# Fitting a nanobody to a Bdellovibrionales HPt domain

The binder covers a leucine-rich helix near the start of the target chain and a neighbouring loop, a largely hydrophobic surface with charged residues around its edge. The target is an HPt domain-containing protein from Bdellovibrionales, possibly a single domain of it, and the binder is a nanobody.

Target sequence: MSLDDLLKQLQKEYLEEIPSRIEGIQSHVDAKNMDALKEDFHKMKGTGKTYGIPEITELGEKMESLFLACPAQGLSRVNEALAILSRIHDSRTQGQAYMIHEDSRFMEIQKAS

Starting nanobody: QVQLVESGGGLVQAGGSLRLSCAASGATSGFFAMTWFRQAPGKEREFVAAVAGARGRTTYLPSVKGRFTISRDNAKNTVYLQMSSLKPEDTAVYYCGGASSIEDLLNEGYYYWGQGTQVTVSS

Folding the sequences together gives this model.
């Protein structure tokens, strides 16, 4: 296995965890657990760029900022964030970066943050 | 400032074993990936082993696979290279490297590098 093959495997594994992360975030939404939601997006912020998916870091950063400023506003935007995360997953699974700055939902999250 | 300090090199007979250590210190709390490279006299530096990611995935130069084991202790910010069944061809300066992301790992110019430790395998 080459170093390049190792890096492809690491990114693939990170992508494969995304559906499980979405389920976990939804569980925290259902429980209205604001601290857990903030931590969920903090982890996205801290790992996206490291694994070569900087749009996950951007989404996590803006969502974490919303929860830090106003948890109710953060909660109101989570479904949009999960939809964006699902699009990132689908695009990256096909080898394409997701153009997050062209997503109107992300534009609204940026304005609110 | 980030510093990488290798230790554990030395002179060993063919068939013998050595354990290299590389301790990371400074502002970083850890690297996404830690690597070993080596450079023999008159040769280009070559990749030896890497450990990367939260699950500690590894890869090796084919000629050392099965003889060398890379491992990492995240609590100590230390990477190890256990070398066994050593051959004269393994004689080189061994360098520890650290990379903070997948992108950095692909570009050796973005590594933090140690000063190297000499391994000499006599027949």
């Amino acid at each position: 296995m080459s170093l390049d093959d190792l890096l492809k495997q690491l990114q693939k594994e990170y992508l494969e965890e995304i559906p499980s992360r979405i389920e976990g975030i939804q569980s925290h939404v259902d429980a209205k657990n604001m601290d857990a939601l903030k931590e969920d997006f903090h982890k996205m912020k801290g790992t996206g760029k490291t694994y070569g998916i900087p749009e996950i870091t951007e989404l996590g950063e803006k969502m974490e900022s919303l929860f830090l400023a106003c948890p109710a506003q953060g909660l109101s935007r989570v479904n949009e964030a999960l939809a964006i995360l699902s699009r990132i997953h689908d695009s990256r699974t096909q080898g394409q970066a997701y153009m997050i700055h062209e997503d109107s939902r992300f534009m609204e999250i940026q304005k609110a943050s | 400032q980030v510093q990488l300090v290798e230790s554990g090199g030395g002179l060993v007979q063919a068939g013998g074993s050595l354990r290299l250590s590389c301790a990371a210190s400074g502002a970083t709390s850890g690297f996404f990936a830690m690597t070993w490279f080596r450079q023999a006299p008159g040769k280009e530096r070559e990749f030896v082993a890497a450990v990367a990611g939260a699950r500690g995935r590894t890869t090796y130069l084919p000629s050392v696979k099965g003889r060398f084991t890379i491992s990492r202790d995240n609590a100590k910010n230390t990477v190890y290279l256990q070398m066994s069944s050593l051959k004269p061809e393994d004689t080189a300066v061994y360098y520890c490297g650290g990379a903070s992301s997948i992108e950095d790992l692909l570009n050796e110019g973005y590594y933090y590098w140690g000063q190297g430790t000499q391994v000499t395998v006599s027949s």

Numbering runs sequentially along each chain, without an antibody scheme. Every structure, gain, loss and neutral effect here is a computational estimate, not a measurement.

At the start, the nanobody uses all three binding loops. Phe32 in CDR1 lies against target Leu10, Thr50 and Tyr51. In CDR2, Arg55 and Arg57 form salt bridges with target Glu17 and Glu13, respectively. In CDR3, Ile102 spans the target's helix and loop, while Leu105 covers target Leu3 and Leu7. Each trial modifies the best design so far, called the template, and is compared with it.

## Trial 1: Ala50Pro + Ile102Glu

The prediction for Ala50Pro + Ile102Glu reads: probably a worse binder. In the template, binder Ala50 grazes target Leu3 and Leu6, and Ile102 rests on target Leu7, Gln11 and Tyr51. The variant has no reliable pose. Glutamate may be costly to bury here, or proline may distort the backbone. The starting design remains the template.

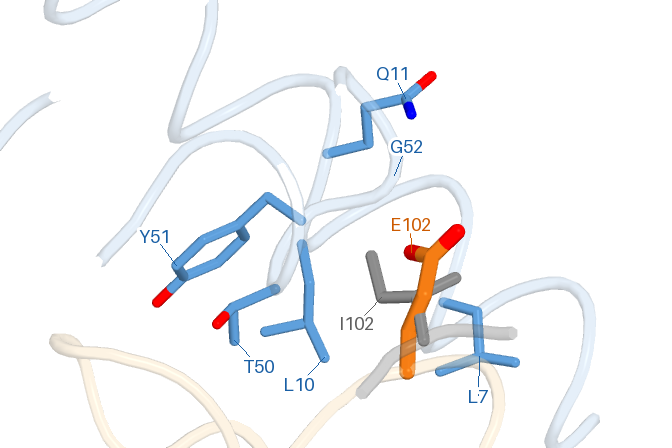
Ile102Glu beside target Leu7, Gln11, Thr50 and Tyr51, with the old side chain gray, the new one orange and target residues blue. Dashes in these pictures mark polar contacts in a single prediction; the text follows the consensus of the predictions, so the two can differ.

## Trial 2: Leu105Tyr

Carrying Leu105Tyr, the nanobody is predicted to bind better than the template. Tyrosine keeps leucine's packing on target Leu3 and Leu7 and adds a hydrogen bond to target Asp4, while nearby packing rearranges. A ring tipped with a hydroxyl seems suited to this border between hydrophobic and acidic surface. Tyr105 is carried forward.

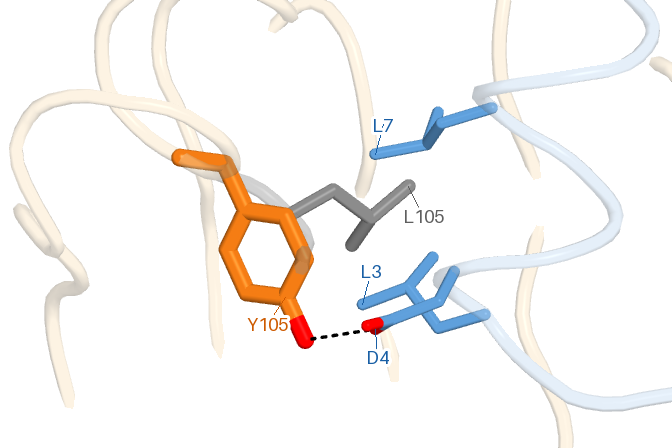
Leu105Tyr with target Leu3, Asp4 and Leu7, the old binder laid onto the new pose.

## Trial 3: Arg57Tyr + Ile102Val

Should Arg57Tyr + Ile102Val be made, recognition of the target is expected to deteriorate sharply. Tyrosine cannot reproduce the salt bridge from binder Arg57 to target Glu13, and valine has less reach than Ile102 between target Leu7 and Tyr51. Either could matter, but the variant cannot be placed with confidence. The template stands.

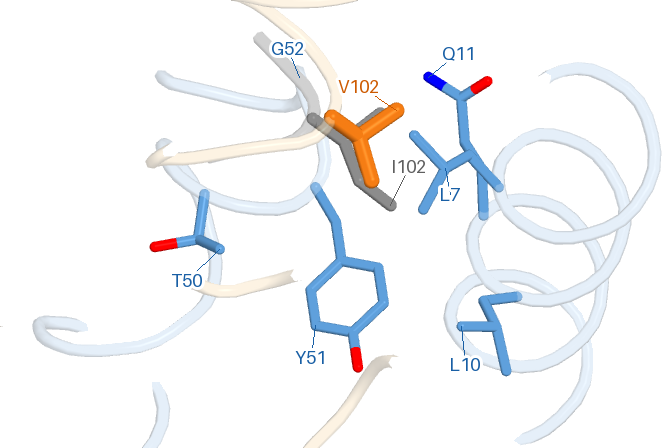
Ile102Val among target Leu7, Leu10, Gln11 and Tyr51.

## Trial 4: Tyr105Leu + Glu108Leu

Against the template, Tyr105Leu + Glu108Leu is predicted to give a poorer binder. Leu105 still covers target Leu3 and Leu7, but the hydrogen bond to target Asp4 disappears. Binder position 108 has no lasting target contact in either form. Since this undoes trial 2, the reversion is the likelier cause, and Tyr105 stays.

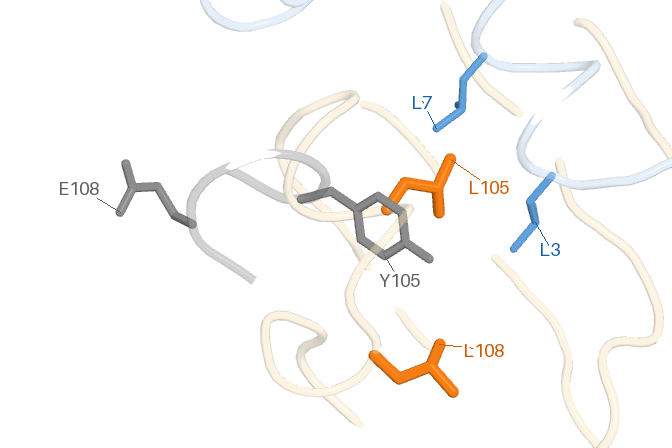
Tyr105Leu + Glu108Leu with target Leu3 and Leu7, the old binder superposed on the new pose.

## Trial 5: Ala33Ile + Ile102Tyr

Ala33Ile + Ile102Tyr is logged as a predicted improvement on the template. Binder Ile33 packs against target Leu7, which alanine only brushes. Tyr102 keeps most of isoleucine's contacts, including the backbone hydrogen bond with target Thr50, and binder Glu103 gains a backbone hydrogen bond with target Lys49. The larger side chains may fill the interface better, though their contributions cannot be separated. Both enter the template.

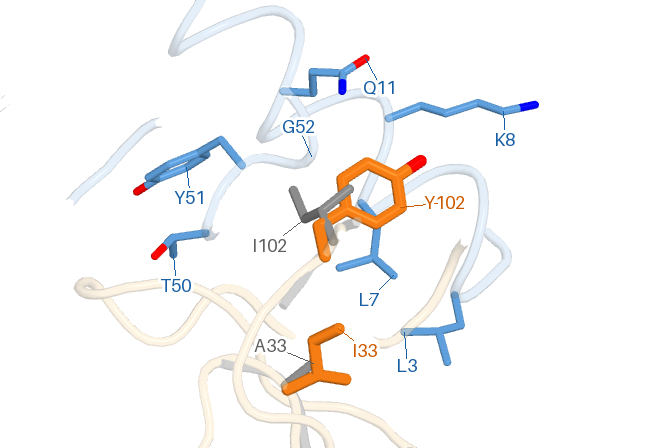
Ala33Ile + Ile102Tyr near target Leu3, Leu7, Gln11 and Tyr51.

## Trial 6: Thr59Gly + Ser101Phe

The prediction for Thr59Gly + Ser101Phe reads: probably a much worse binder. Binder Thr59 hydrogen-bonds to the backbone of target Met1 and touches target Leu6, while Ser101 sits against target Lys49 and Thr50. No dependable pose emerges afterwards. Glycine removes an anchoring side chain, and phenylalanine may crowd the target loop. Neither is kept.

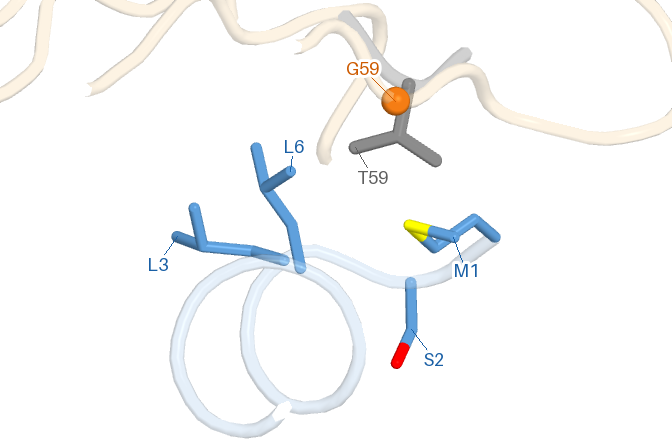
Thr59Gly beside target Met1, Ser2, Leu3 and Leu6.

## Trial 7: Ile33Asp + Asp104Glu

Carrying Ile33Asp + Asp104Glu, the nanobody is predicted to bind far worse than the template. Binder Ile33 leans on target Leu7, whereas Asp104 hardly reaches target Lys49. The variant's placement is uncertain, but a charge facing leucine seems a likelier problem than lengthening a peripheral acid. The template is retained.

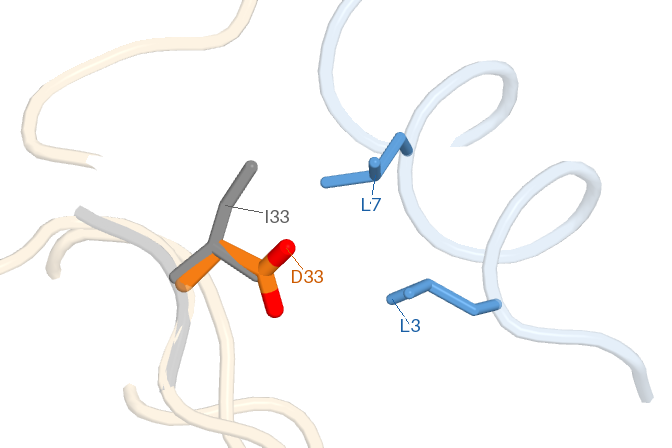
Ile33Asp with target Leu3 and Leu7, the variant laid onto the earlier design's pose.

## Trial 8: Tyr102Arg + Tyr111His

With Tyr102Arg + Tyr111His, recognition of the target is expected to deteriorate greatly. Binder Arg102 keeps contact with target Leu7, Tyr51 and Gly52, reaches target Lys8 and hydrogen-bonds to target Gln11. Binder position 111 loses a faint contact with target Leu3. These contacts do not explain so large a drop, although positive charge beside leucine and lysine may be unfavorable. Both changes are dropped.

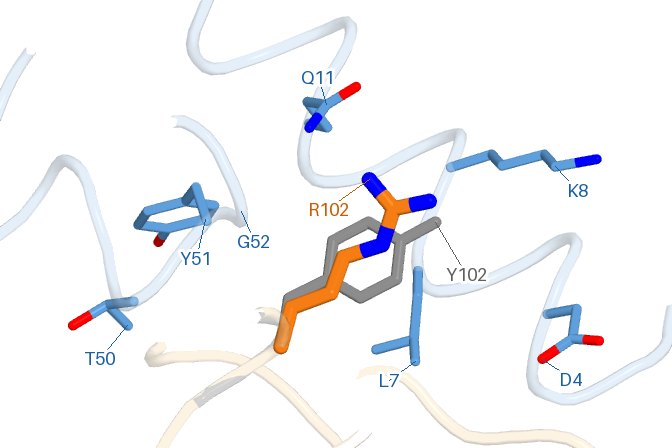
Tyr102Arg among target Leu7, Lys8, Gln11 and Tyr51.

## Trial 9: Ser101Asp

Against the template, Ser101Asp is predicted to give a far poorer binder. Aspartate preserves serine's packing on target Lys49 and Thr50 and even adds a salt bridge to that lysine, so the contacts alone do not account for the loss. Stripping water from a carboxylate so near the target loop may cost more than the bridge returns. Ser101 stays.

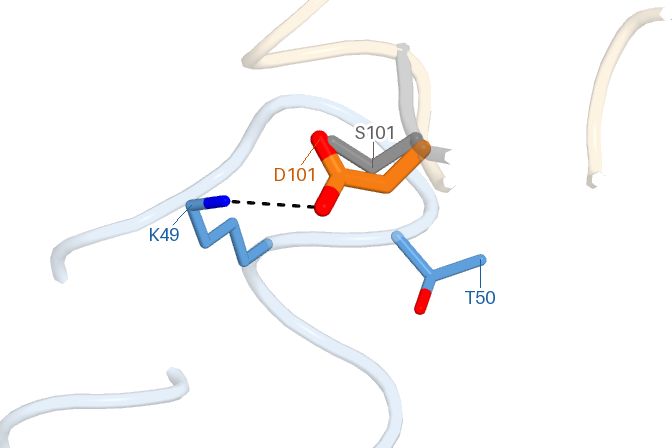
Ser101Asp next to target Lys49 and Thr50.

## Trial 10: Ala52Phe + Tyr102Asn

Ala52Phe + Tyr102Asn is logged as far worse than the template in predicted binding. The nanobody adopts a different pose. Binder Ala52 skims target Leu6, Leu7 and Leu10, while Phe52 settles on Leu10 alone, and binder Asn102 holds none of tyrosine's contacts. The bulky ring may displace the binder, or the smaller asparagine may release it. The template stands.

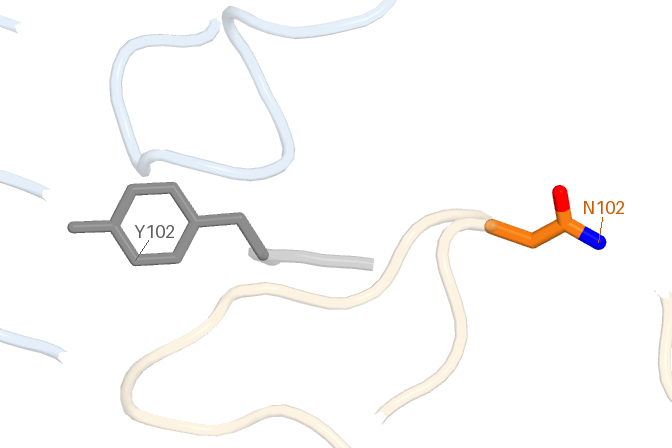
Tyr102Asn, with the old binder laid onto the new pose and no target residues drawn.

## Trial 11: Thr59Ala + Tyr105Asp

The prediction for Thr59Ala + Tyr105Asp reads: probably a much weaker binder. Binder Ala59 touches target Met1 and Leu6 but lacks threonine's hydrogen bond. Asp105 only brushes target Leu7, giving up target Leu3 and the bond to target Asp4, which it may repel. A salt bridge gained between binder Arg55 and target Glu17 evidently does not compensate. Neither change is kept.

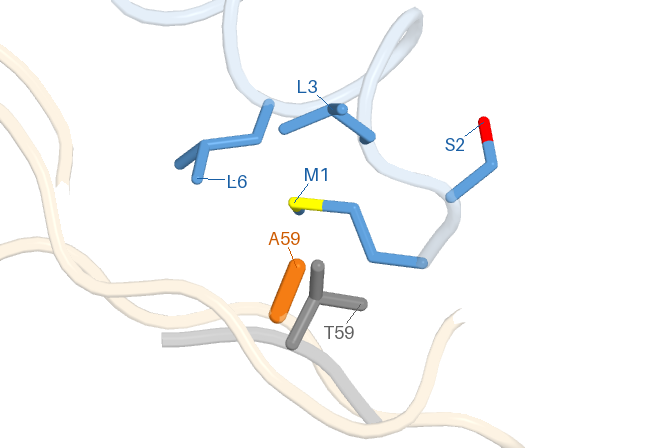
Thr59Ala near target Met1, Ser2, Leu3 and Leu6.

## Trial 12: Ser101Arg + Tyr102Phe

Carrying Ser101Arg + Tyr102Phe, the nanobody is predicted to bind far worse than the template. No trustworthy pose is available for comparing contacts. Arginine brings bulk and positive charge to where serine meets target Lys49, while phenylalanine removes the hydroxyl from the ring beside target Leu7 and Gln11. Either may contribute, and the template is unchanged.

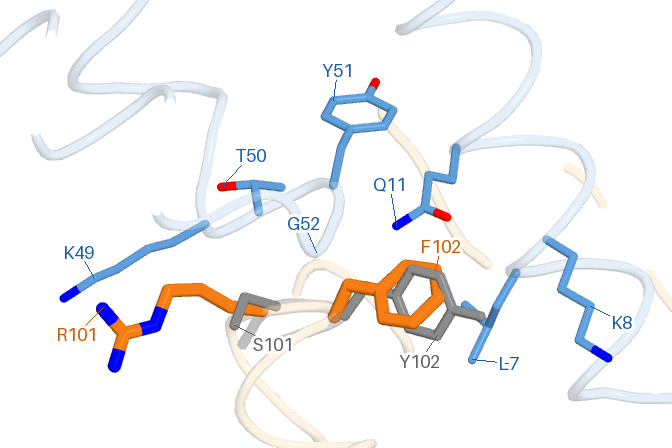
Ser101Arg + Tyr102Phe with target Leu7, Gln11, Lys49, Thr50 and Tyr51.

## Trial 13: Ala52Val + Glu103Trp

Should Ala52Val + Glu103Trp be made, recognition of the target is expected to improve. Binder Val52 turns alanine's glancing contacts with target Leu6, Leu7 and Leu10 into packing, although binder Phe32 leaves that last leucine. Trp103 keeps glutamate's backbone bond to target Lys49 and its packing on target Lys49 and Pro54, and adds target Gly52. Both plausibly bury more nonpolar surface, and they join the template together.

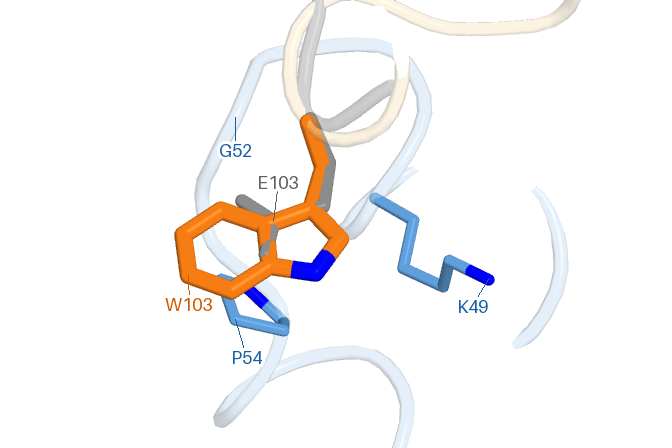
Glu103Trp beside target Lys49, Gly52 and Pro54.

## Trial 14: Tyr102Val + Trp103Tyr

Against the template, Tyr102Val + Trp103Tyr is predicted to give a poorer binder. The backbone hydrogen bonds survive, but Val102 no longer reaches target Leu7 or Gln11, and Tyr103 loses target Gly52. Binder Asp104 gains a salt bridge with target Lys49, yet the lost side-chain coverage appears to weigh more. The template keeps Tyr102 and Trp103.

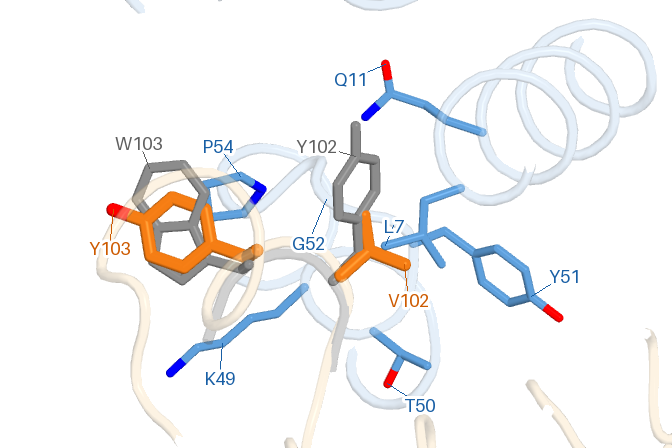
Tyr102Val + Trp103Tyr among target Leu7, Gln11, Lys49, Gly52 and Pro54.

## Trial 15: Phe32His + Tyr102Phe

Phe32His + Tyr102Phe is logged as a large predicted loss relative to the template. Binder His32 retains target Thr50 but loses target Tyr51, while Phe102 still spans helix and loop. The pose shifts, taking binder Ile33, Phe47 and Ala50 off target Leu3 as binder Phe37 meets it. The more polar histidine, the missing hydroxyl or both could be responsible. Neither change is adopted.

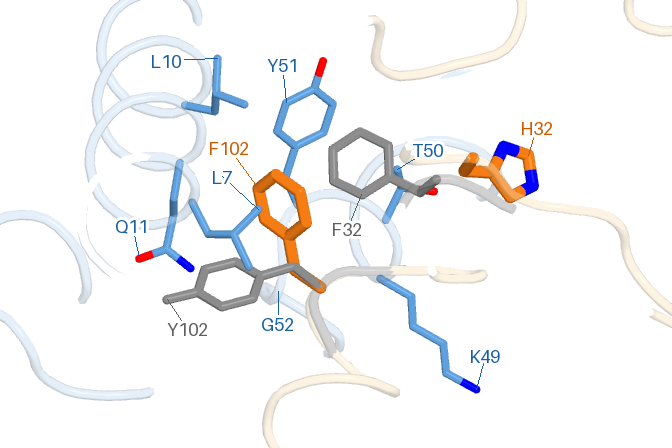
Phe32His + Tyr102Phe with target Leu7, Leu10, Thr50 and Tyr51.

## Trial 16: Ala50Gly

The prediction for Ala50Gly reads: probably a neutral change. The methyl group of binder Ala50 touches target Leu3, and glycine has no persistent contact. That packing seems to contribute little, perhaps because other binder residues also surround this leucine. The template keeps alanine.

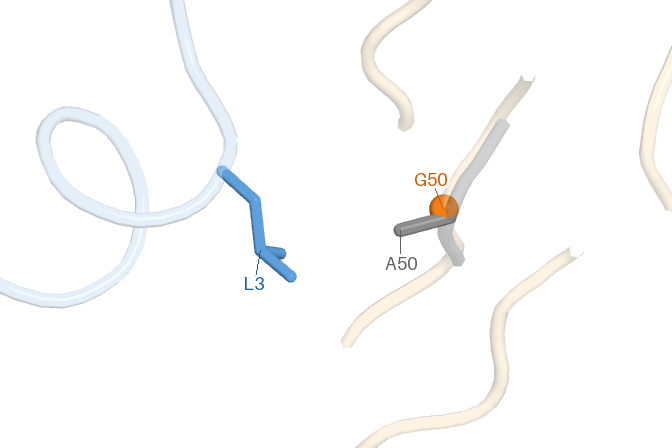
Ala50Gly next to target Leu3.

## Trial 17: Val52Gly

Carrying Val52Gly, the nanobody is predicted to bind far worse than the template. Valine fits against target Leu6, Leu7 and Leu10, whereas glycine only skims Leu6 and Leu10. Binder Phe32 picks up target Leu7 and Leu10, but some packing on target Leu3 and Gly52 is lost. This isolated change suggests that valine fills an important hydrophobic space, and glycine may also loosen the backbone. Val52 stays.

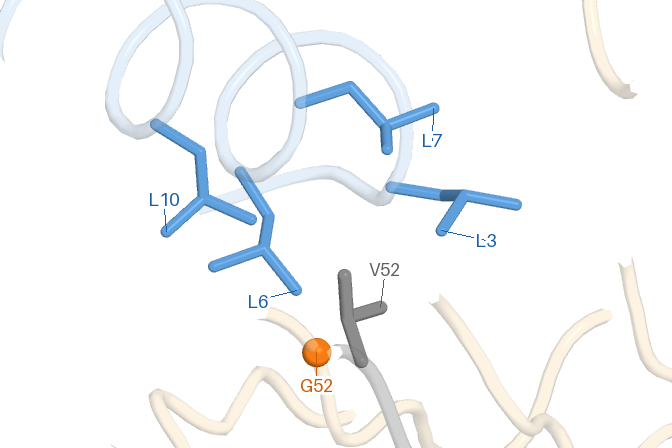
Val52Gly facing target Leu3, Leu6, Leu7 and Leu10.

## Trial 18: Phe32Asp + Arg57Ala

With Phe32Asp + Arg57Ala, recognition of the target is expected to deteriorate severely. Binder Asp32 hydrogen-bonds to target Thr50 but gives up the aromatic contact with target Tyr51. Ala57 retains target Leu10 while losing target Leu6 and the salt bridge to target Glu13. The new hydrogen bond seems a poor exchange for these combined losses, and the template stands.

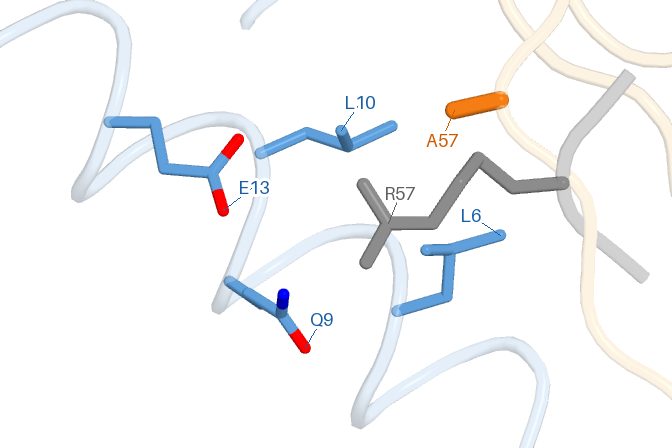
Arg57Ala beside target Leu6, Gln9, Leu10 and Glu13.

## Trial 19: Arg57Asn + Tyr102Leu

Against the template, Arg57Asn + Tyr102Leu is predicted to give a far poorer binder. Binder Asn57 keeps target Leu6 but loses target Leu10 and the bridge to target Glu13. Leu102 meets the same target residues as tyrosine. The contacts point toward the missing arginine, though losing the aromatic ring may also count. Neither change is kept.

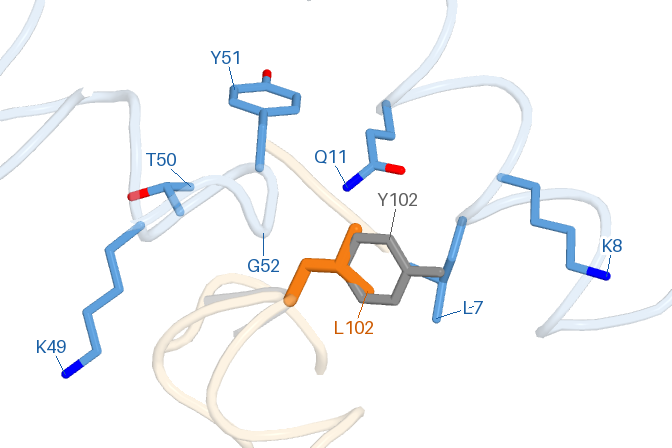
Tyr102Leu among target Leu7, Gln11, Thr50 and Tyr51.

## The resulting design

The best design overall is the template from trial 13, carrying Ala33Ile + Ala52Val + Ile102Tyr + Glu103Trp + Leu105Tyr. It is predicted to bind far better than the starting nanobody, and its interface is modelled with confidence.

Final sequence: QVQLVESGGGLVQAGGSLRLSCAASGATSGFFIMTWFRQAPGKEREFVAAVVGARGRTTYLPSVKGRFTISRDNAKNTVYLQMSSLKPEDTAVYYCGGASSYWDYLNEGYYYWGQGTQVTVSS

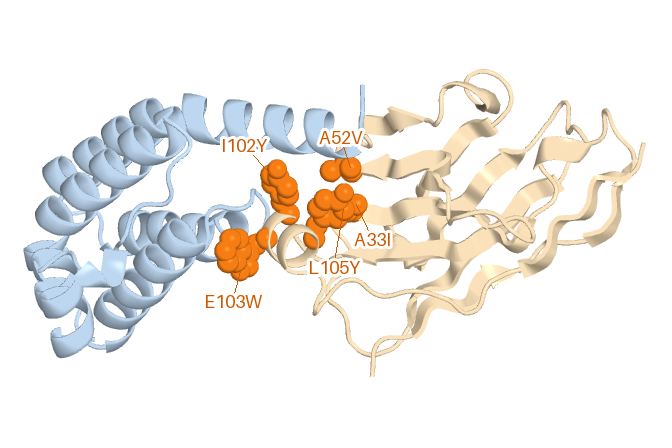
The whole final complex, with the target pale blue, the binder pale orange and side chains that differ from the start as orange spheres.

## What this target wants from a binder

Over the target's Leu3, Leu6, Leu7 and Leu10, the predictions favor close hydrophobic cover: branched side chains at binder positions 33 and 52, and a tyrosine at 105 that also hydrogen-bonds to target Asp4. Single changes support Tyr105 over leucine and Val52 over glycine, while binder position 50 tolerates glycine.

Along the target's loop from Lys49 to Gly52, they favor a small, uncharged Ser101 followed by Tyr102 and Trp103, whose backbones pair with the loop while their rings cover the nearby surface. They also favor keeping binder Phe32 against target Tyr51, Arg57 paired with target Glu13, and Thr59 bonded to the backbone of target Met1. Except for Ser101, these preferences rest on paired changes and are less certain.

The predictions disfavor designs with acids at binder positions 32, 33, 101, 102 or 105, bulky residues at 101, replacements for Tyr102, or shortened side chains at 52, 57 and 59. A new salt bridge or hydrogen bond is not enough by itself, and the favored designs add polar contacts while keeping the hydrophobic surface covered.